Client: A phenylalanine on a strand of my target lies beside a helix flanked by acidic residues. The target is a YlxR family protein from Congzhengia: MGKHIPIRECICCRRKDEKQNYCRIVKTKEGFFVDSTHKKEGRGAYICPACLNDPALLKKRPLDRAFRQKVPEGVYAALADAREGKA

My starting antibody Fv, numbered sequentially along each chain, is: VH: EVQLVESGAEVKKPGSSVKVSCMASGGTFSSKYYSWVRQAPGQGLEWMGGIILLYDSTNYAQKFQGRVTITADASTSTVYMELSSLRSEDTAVYYCARIFFYNTESGLGYVMDVWGQGTTVTVSS VL: QSALTQPASLSGSPGQSITISCSGSSSDPGLIASASWYQQHPGKAPKLIIYDVSKRPSGVSDRLSGSKSGTTASLTISGLQAEDEADYYCSSGDLDLTEVFGGGTKLTVL

The predicted pose of the binder on its target:
């Protein structure tokens, strides 16, 4: 019996896919994370690879809308850094 | 490997401005965050400000707000720091540095993992 | 007047261990949560030696270790050697990309 992988919607383009295929940003009581495990507890926002690689979409500050607060510049800078395709 | 190469030493008069350059090589320029740190003779390190290149977004230390301007030119892979209304107290070595982001247990963190060689600016009459 | 307080100088003998403190404020307990450390030899640019409190970049000696307790981060250098004689700075940054350095500690190896 295989496990069901939850479906998530990209905050930029609204495309739905399995959560493991998206970049996850999590807000917890401690702060913001780029959550590569997809298991960190907290409110998550998901961005598909295509939108992550489009800087014009990141400049529109989609995380601010998703978290309903101003998201610190460092979180966006870290996303921009991650779009280089690590490995 | 990433290298940051800064412009040469400068001697300036009080009241003038200086613009120091920092050219990046080896790696991706436009997706990075760059910072400027200075060090007066015999003194500690002092953060001045930085720039997120993707957004052309700057942040300045309060002490330098209104006197410092950080800009970039992607066509030459170069970041600039301009300091105006120079005083003798601005005599220092000026470093550029690249920021590396990582996850911590308590959120995102970052460090300056690559540094330029430093630019000596001397302000004297 | 840095928010991060370090002793101005410390000394130790070859082979001994020494610990450099970096104290934040109880009013901002998160300030040292991901503290980093830089080593600077005379005439040289700073070099990252510790990040995220206790992690070492590749190429940094395992004689250097970091820790924290309460609002204080600490850098420990064991088996002191002449090459450890340098200035040491702790640092912390927030997510609005505001960075602060401690005042620095001059370590002398006698």
């Amino acid at each position: 019996m295989g496990k069901h992988i939850p479906i998530r919607e990209c905050i930029c383009c609204r495309r739905k896919d399995e959560k493991q295929n998206y970049c996850r940003i999590v807000k917890t009581k401690e702060g913001f994370f780029v959550d590569s495990t997809h298991k960190k507890e907290g409110r998550g926002a998901y961005i598909c690879p295509a939108c992550l690689n489009d800087p014009a979409l990141l400049k529109k500050r989609p995380l601010d809308r998703a978290f309903r607060q101003k998201v610190p510049e460092g979180v966006y800078a870290a996303l921009a850094d991650a779009r280089e395709g690590k490995a | 490997e990433v290298q940051l190469v800064e412009s040469g030493a400068e001697v300036k008069k009080p009241g003038s401005s200086v613009k120091v350059s920092c050219m990046a090589s080896g790696g991706t320029f436009s997706s990075k965050y760059y910072s400027w740190v200075r060090q007066a003779p015999g003194q500690g390190l002092e953060w001045m400000g930085g720039i997120i290149l993707l957004y052309d977004s700057t942040n300045y230390a309060q002490k330098f707000q209104g006197r410092v301007t950080i800009t970039a030119d992607a066509s030459t892979s170069t970041v600039y720091m301009e300091l105006s209304s120079l005083r003798s107290e601005d005599t220092a070595v000026y470093y550029c540095a690249r920021i590396f982001f990582y996850n911590t247990e308590s959120g995102l963190g970052y460090v300056m993992d690559v540094w330029g060689q430093g630019t000596t600016v001397t302000v004297s009459s | 007047q840095s928010a991060l307080t370090q002793p101005a100088s410390l000394s130790g003998s070859p082979g001994q261990s020494i610990t450099i403190s970096c104290s934040g404020s109880s009013s901002d307990p998160g300030l040292i949560a991901s503290a980093s450390w830089y080593q600077q030899h005379p005439g040289k640019a700073p070099k990252l030696i510790i990040y995220d409190v206790s992690k070492r970049p590749s190429g940094v000696s395992d004689r250097l270790s970091g820790s924290k307790s309460g609002t204080t981060a600490s850098l420990t250098i064991s088996g002191l050697q002449a090459e450890d004689e340098a200035d040491y700075y702790c640092s912390s940054g927030d997510l609005d990309l505001t960075e602060v350095f401690g005042g620095g500690t001059k370590l002398t190896v006698l």

Consultant: That is target Phe32, whose backbone hydrogen-bonds to heavy-chain Leu108. Every structure and outcome here is computed, with no affinity measured. Each trial is compared with the reference, the best design so far.

Client: What do heavy-chain K32N and L108W do?

Consultant: Predicted binding is greatly reduced, and no reliable pose emerges. In CDR-H1, Lys32 forms salt bridges with target Asp81 and Glu84; in CDR-H3, Leu108 rests against target Val34, Val75 and Ala78. Lost charge, excess bulk or both could be responsible.

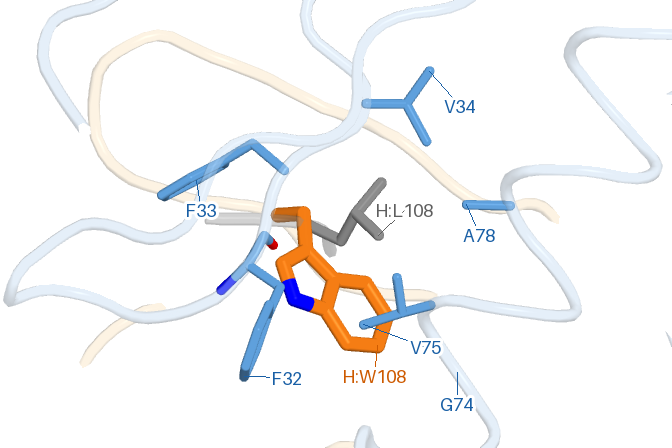
Heavy-chain L108W near target Phe32, Val75 and Ala78, with the old side chain gray, the new orange and the target blue. These views use one predicted model apiece and draw its polar contacts as dashes; a bond that most other predictions lack is treated as absent in the text.

Client: And heavy-chain S31P, F101M, T104F and L108I?

Consultant: Predicted binding is essentially unchanged. Pro31 gives up serine's hydrogen bond to target Glu84. Met101 reaches target Asp81, Ile108 trades target Val34 for Phe32 and Phe33, and Phe104 stays peripheral. Gains and losses may cancel.

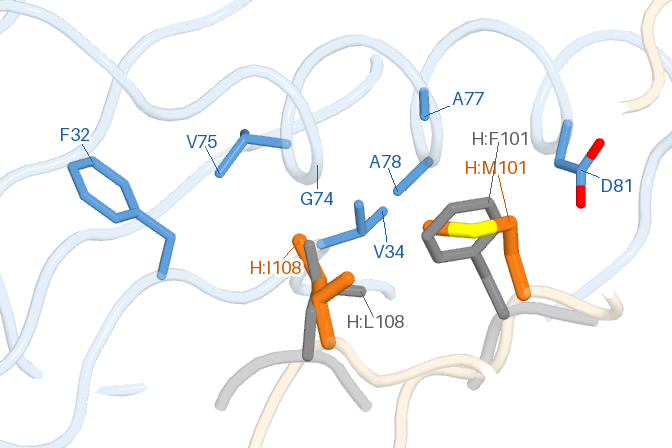
Heavy-chain L108I and F101M near target Phe32, Ala78 and Asp81.

Client: What about heavy-chain T28K and L54I?

Consultant: The modelled interaction holds about level. Lys28 touches target Glu84 as threonine does, while Ile54 in CDR-H2 keeps target Pro55 and exchanges Ala80 for Arg83. Neither swap enters the starting reference.

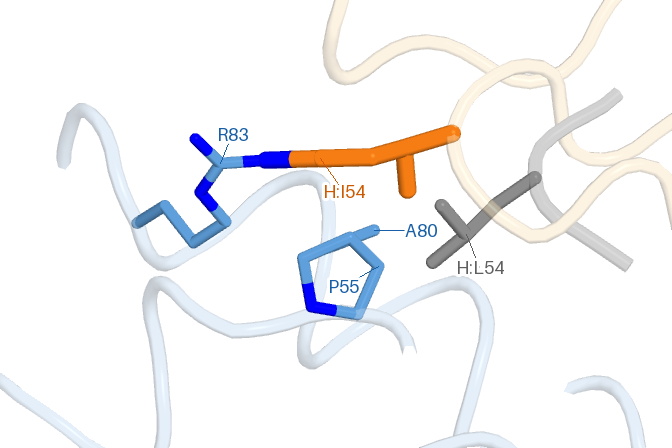
Heavy-chain L54I near target Pro55, Ala80 and Arg83.

Client: Heavy-chain T104S with L108I?

Consultant: Predicted binding is improved, making this the reference. Ser104, like threonine, only grazes target Phe33. Ile108 keeps the backbone bond and adds packing on target Phe32 and Phe33. Its early branching may suit that strand, although it brings no net gain with its earlier partners.

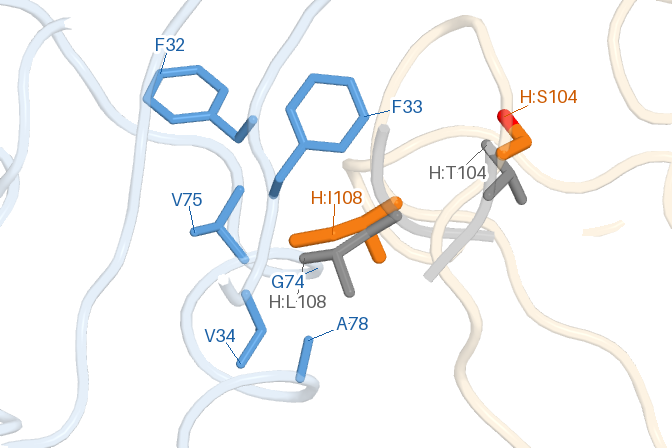
Heavy-chain L108I and T104S near target Phe32, Phe33 and Val75.

Client: How do heavy-chain S31I and N103M fare?

Consultant: They give a predicted loss. Ile31 keeps target Glu84 but loses Arg83. In CDR-H3, Asn103 hydrogen-bonds to the backbone of target Val34; methionine merely leans on that residue, probably leaving a polar group unsatisfied.

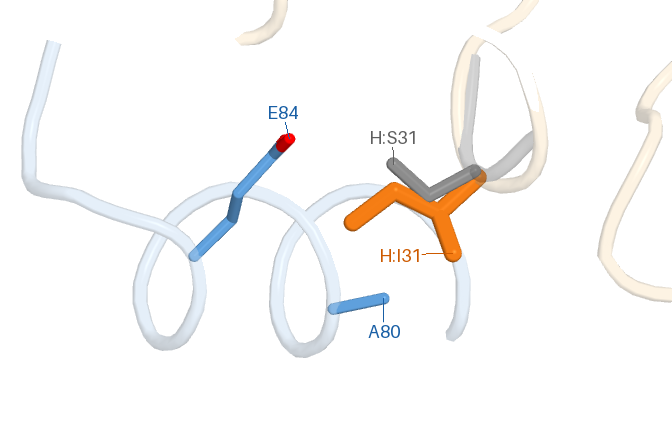
Heavy-chain S31I near target Ala80 and Glu84, with the old binder laid onto the new pose.

Client: Heavy-chain E105M with light-chain L95A?

Consultant: The modelled interaction gets weaker. Heavy-chain position 105 remains marginal. In CDR-L3, Ala95 retains leucine's contact with target Pro72 and backbone bond to Gly74. Heavy-chain Ile108 loses its packing on target Phe32, so the smaller alanine may offer less support nearby.

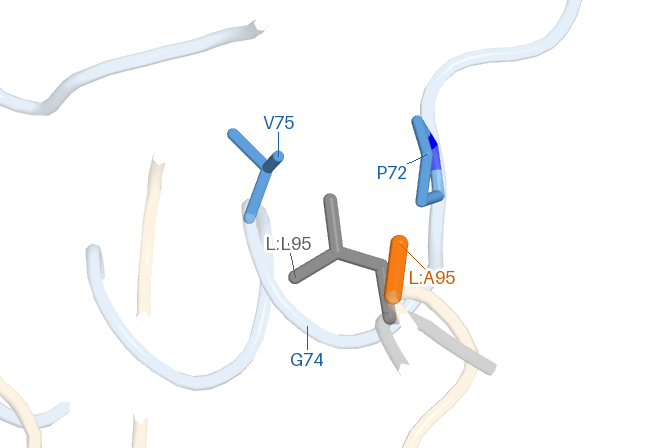
Light-chain L95A near target Pro72, Gly74 and Val75.

Client: What happens with heavy-chain S104R and S106T?

Consultant: The predicted effect is strongly negative. Arg104 still just brushes target Phe33, and Thr106 moves into contact with target Glu30. These small changes along CDR-H3 do not explain the drop.

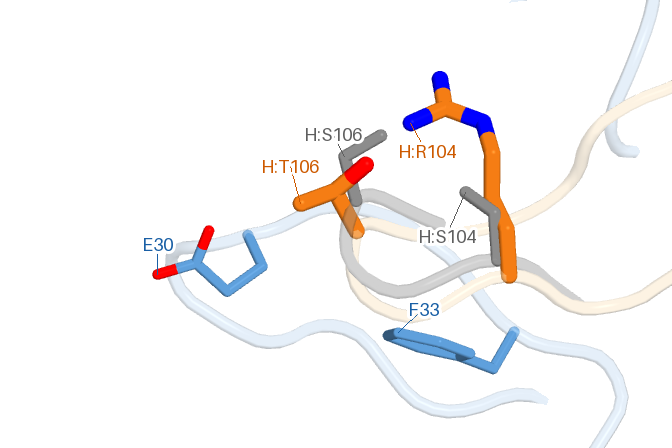
Heavy-chain S106T and S104R near target Glu30 and Phe33.

Client: And light-chain L95Y with D96W?

Consultant: A large predicted loss follows. Tyr95 adds contacts with target Phe32, Gly74 and Val75, and Trp96 settles against Pro72. However, heavy-chain Thr28 and Ser31 lose their packing on target Glu84. Two bulky rings may tilt the antibody, costing contacts elsewhere.

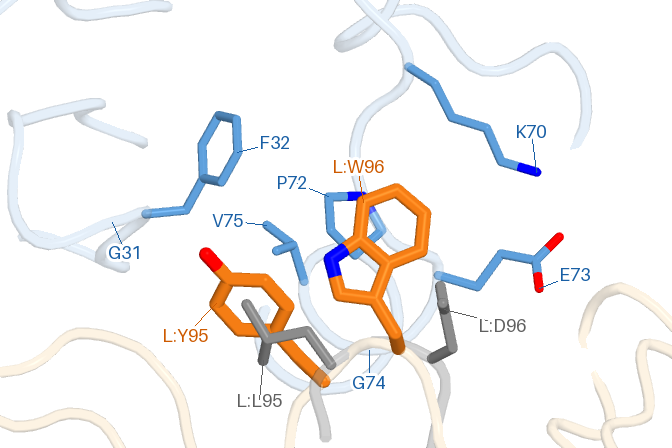
Light-chain L95Y and D96W near target Phe32, Pro72 and Gly74.

Client: Heavy-chain G107P and I108E?

Consultant: Predicted binding is sharply reduced, with no dependable pose. Glutamate would put a charge against the hydrophobic patch that Ile108 covers, while proline could distort the loop beside its backbone bond. Either might suffice.

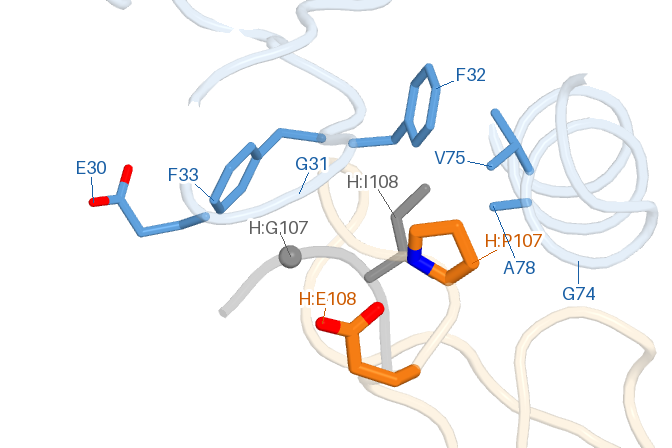
Heavy-chain I108E and G107P near target Phe32, Phe33 and Val75, with the variant laid onto the earlier pose.

Client: What about heavy-chain I52A and Y102F?

Consultant: This pair brings a predicted gain and becomes the reference. Ala52 gives up isoleucine's contacts with target Glu73 and Ala77, and neither ring at 102 touches the target steadily. Heavy-chain Lys32 regains a salt bridge to target Glu84, and heavy-chain Tyr55 shifts its hydrogen bond from the backbone of target Tyr76 to Ala77. The benefit appears indirect.

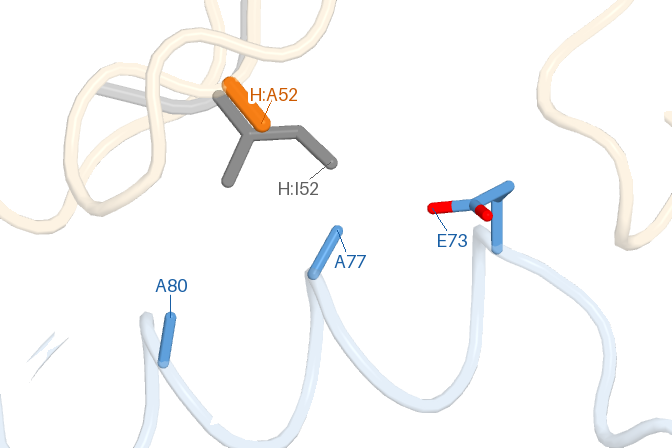
Heavy-chain I52A near target Glu73, Ala77 and Ala80.

Client: Heavy-chain S57L with I108L?

Consultant: The predicted effect is negative. Leu57 in CDR-H2 only skims the target. Leu108 keeps target Val75 and Ala78 but loses the strand contacts, including the backbone bond to Phe32, which suggests isoleucine fits better.

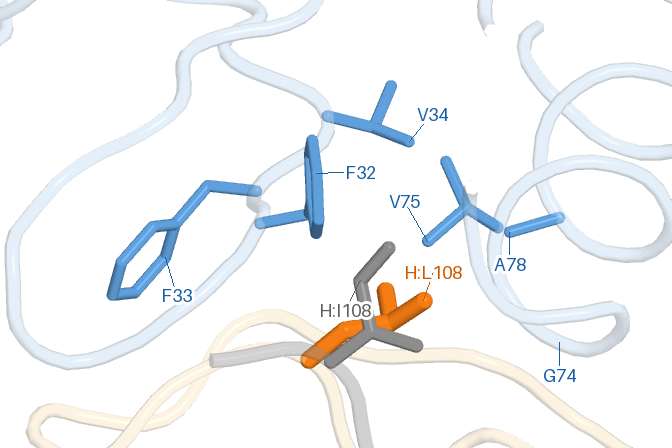
Heavy-chain I108L near target Phe32, Val34 and Ala78.

Client: And heavy-chain A52L, S57L and I99L, with light-chain G30S?

Consultant: The modelled interaction gets stronger, and all four swaps enter the reference. Heavy-chain Leu52 reaches target Ala77 and Ala80, whose small side chains leave room for it. Heavy-chain Leu57 now meets target Leu58 and Glu73, and heavy-chain Tyr55 hydrogen-bonds to the backbone of target Leu52. The other two swaps make little or no contact. A better-seated CDR-H2 is plausible, though no swap is tested alone.

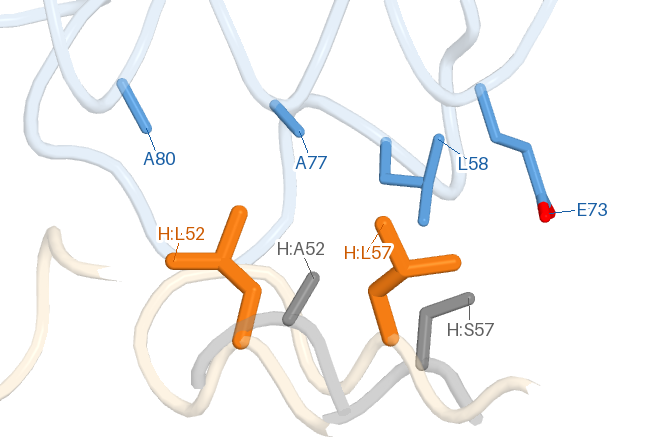
Heavy-chain S57L and A52L near target Leu58, Glu73, Ala77 and Ala80.

Client: Heavy-chain L54F, L57K, L99F and N103D?

Consultant: Predicted binding is much reduced. Phe54 spreads over target Pro55, Leu58 and Ala80, perhaps displacing heavy-chain Tyr55, which loses its bond to target Leu52. Lys57 lets go of target Leu58, Phe99 makes no steady contact, and Asp103 preserves asparagine's contacts.

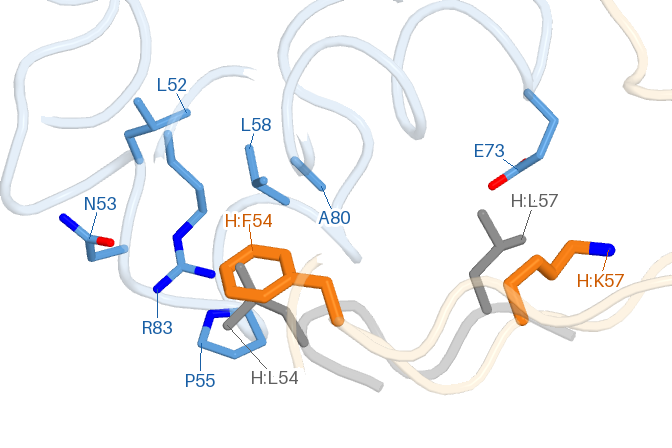
Heavy-chain L54F and L57K near target Pro55, Leu58 and Glu73.

Client: How about heavy-chain Y33N and L54I?

Consultant: The predicted loss is large. Ile54 gains packing on target Pro55 and Ala80, but heavy-chain Tyr55 again loses its bond to target Leu52. Tyr33 has no steady target contact and Asn33 hardly any, so the ring may serve to brace the loops.

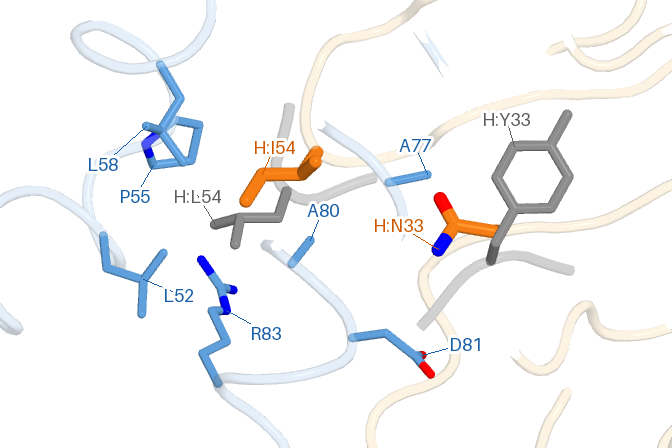
Heavy-chain L54I and Y33N near target Pro55, Ala77 and Ala80.

Client: Heavy-chain T28V, Y55F, F101Y and S106N?

Consultant: The modelled interaction gets far weaker, and the pose shifts. Val28 cannot make threonine's hydrogen bond to target Glu84. Phe55, lacking the hydroxyl, loses target Leu52 and moves toward Lys59 and Arg61. Tyr101 gains a hydrogen bond to target Asp81, and Asn106 stays peripheral. The missing hydroxyls are plausible causes.

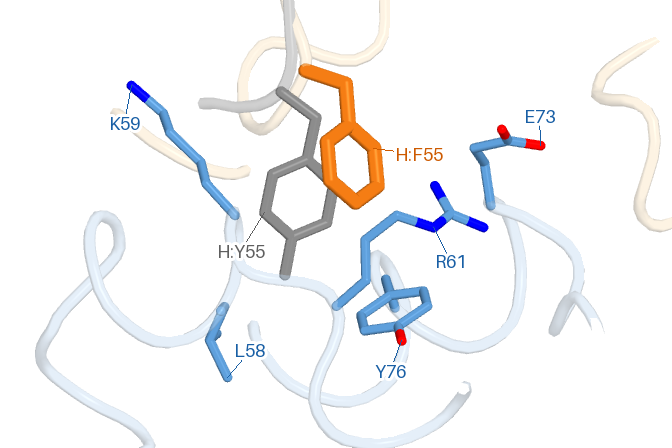
Heavy-chain Y55F near target Leu58, Lys59, Arg61 and Tyr76, with the old binder laid onto the new pose.

Client: Heavy-chain N103S with light-chain D96S?

Consultant: Predicted binding is reduced. Ser103 keeps the bond to target Val34 but loses packing on Phe33, perhaps because it is shorter. Ser96 loses a faint contact with target Pro72, and heavy-chain Tyr55 releases target Leu52.

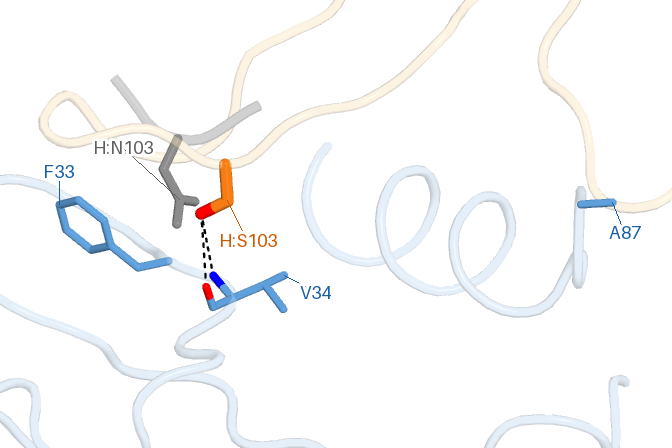
Heavy-chain N103S near target Phe33 and Val34.

Client: Which design comes out best?

Consultant: The one carrying heavy-chain I52L, S57L, I99L, Y102F, T104S and L108I with light-chain G30S. Its predicted binding is greatly improved over the start, with a confidently modelled interface: VH: EVQLVESGAEVKKPGSSVKVSCMASGGTFSSKYYSWVRQAPGQGLEWMGGILLLYDLTNYAQKFQGRVTITADASTSTVYMELSSLRSEDTAVYYCARLFFFNSESGIGYVMDVWGQGTTVTVSS VL: QSALTQPASLSGSPGQSITISCSGSSSDPSLIASASWYQQHPGKAPKLIIYDVSKRPSGVSDRLSGSKSGTTASLTISGLQAEDEADYYCSSGDLDLTEVFGGGTKLTVL

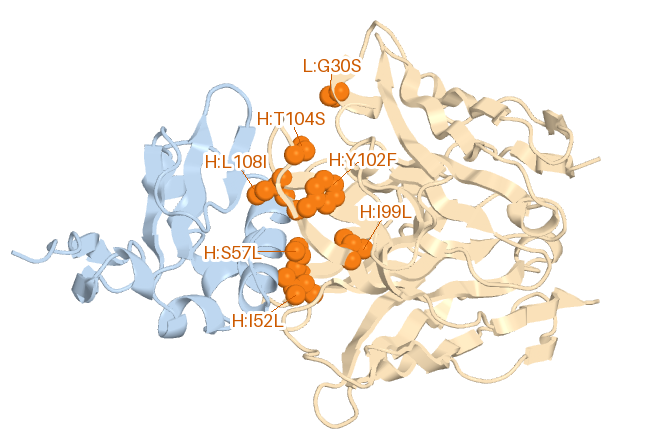
The final complex, target pale blue and binder pale orange, with changed side chains as orange spheres.

Client: So what does this target want?

Consultant: Along its strand, the predictions favor isoleucine at heavy-chain 108, bonded to the Phe32 backbone, and asparagine at heavy-chain 103, bonded to the Val34 backbone. Against its helices, they favor heavy-chain leucines at 52 and 57, phenylalanine at 101, and Tyr55 with its hydroxyl anchored. Heavy-chain Lys32 and Thr28 supply charge and a hydrogen bond for the acidic Asp81 and Glu84 edge, while light-chain Leu95 and Leu97 cover the region around target Gly74.

They disfavor combinations that put a large ring or a charge at heavy-chain 108, crowd light-chain 95 and 96, or dislodge heavy-chain Tyr55, even when the new side chains touch more of the target.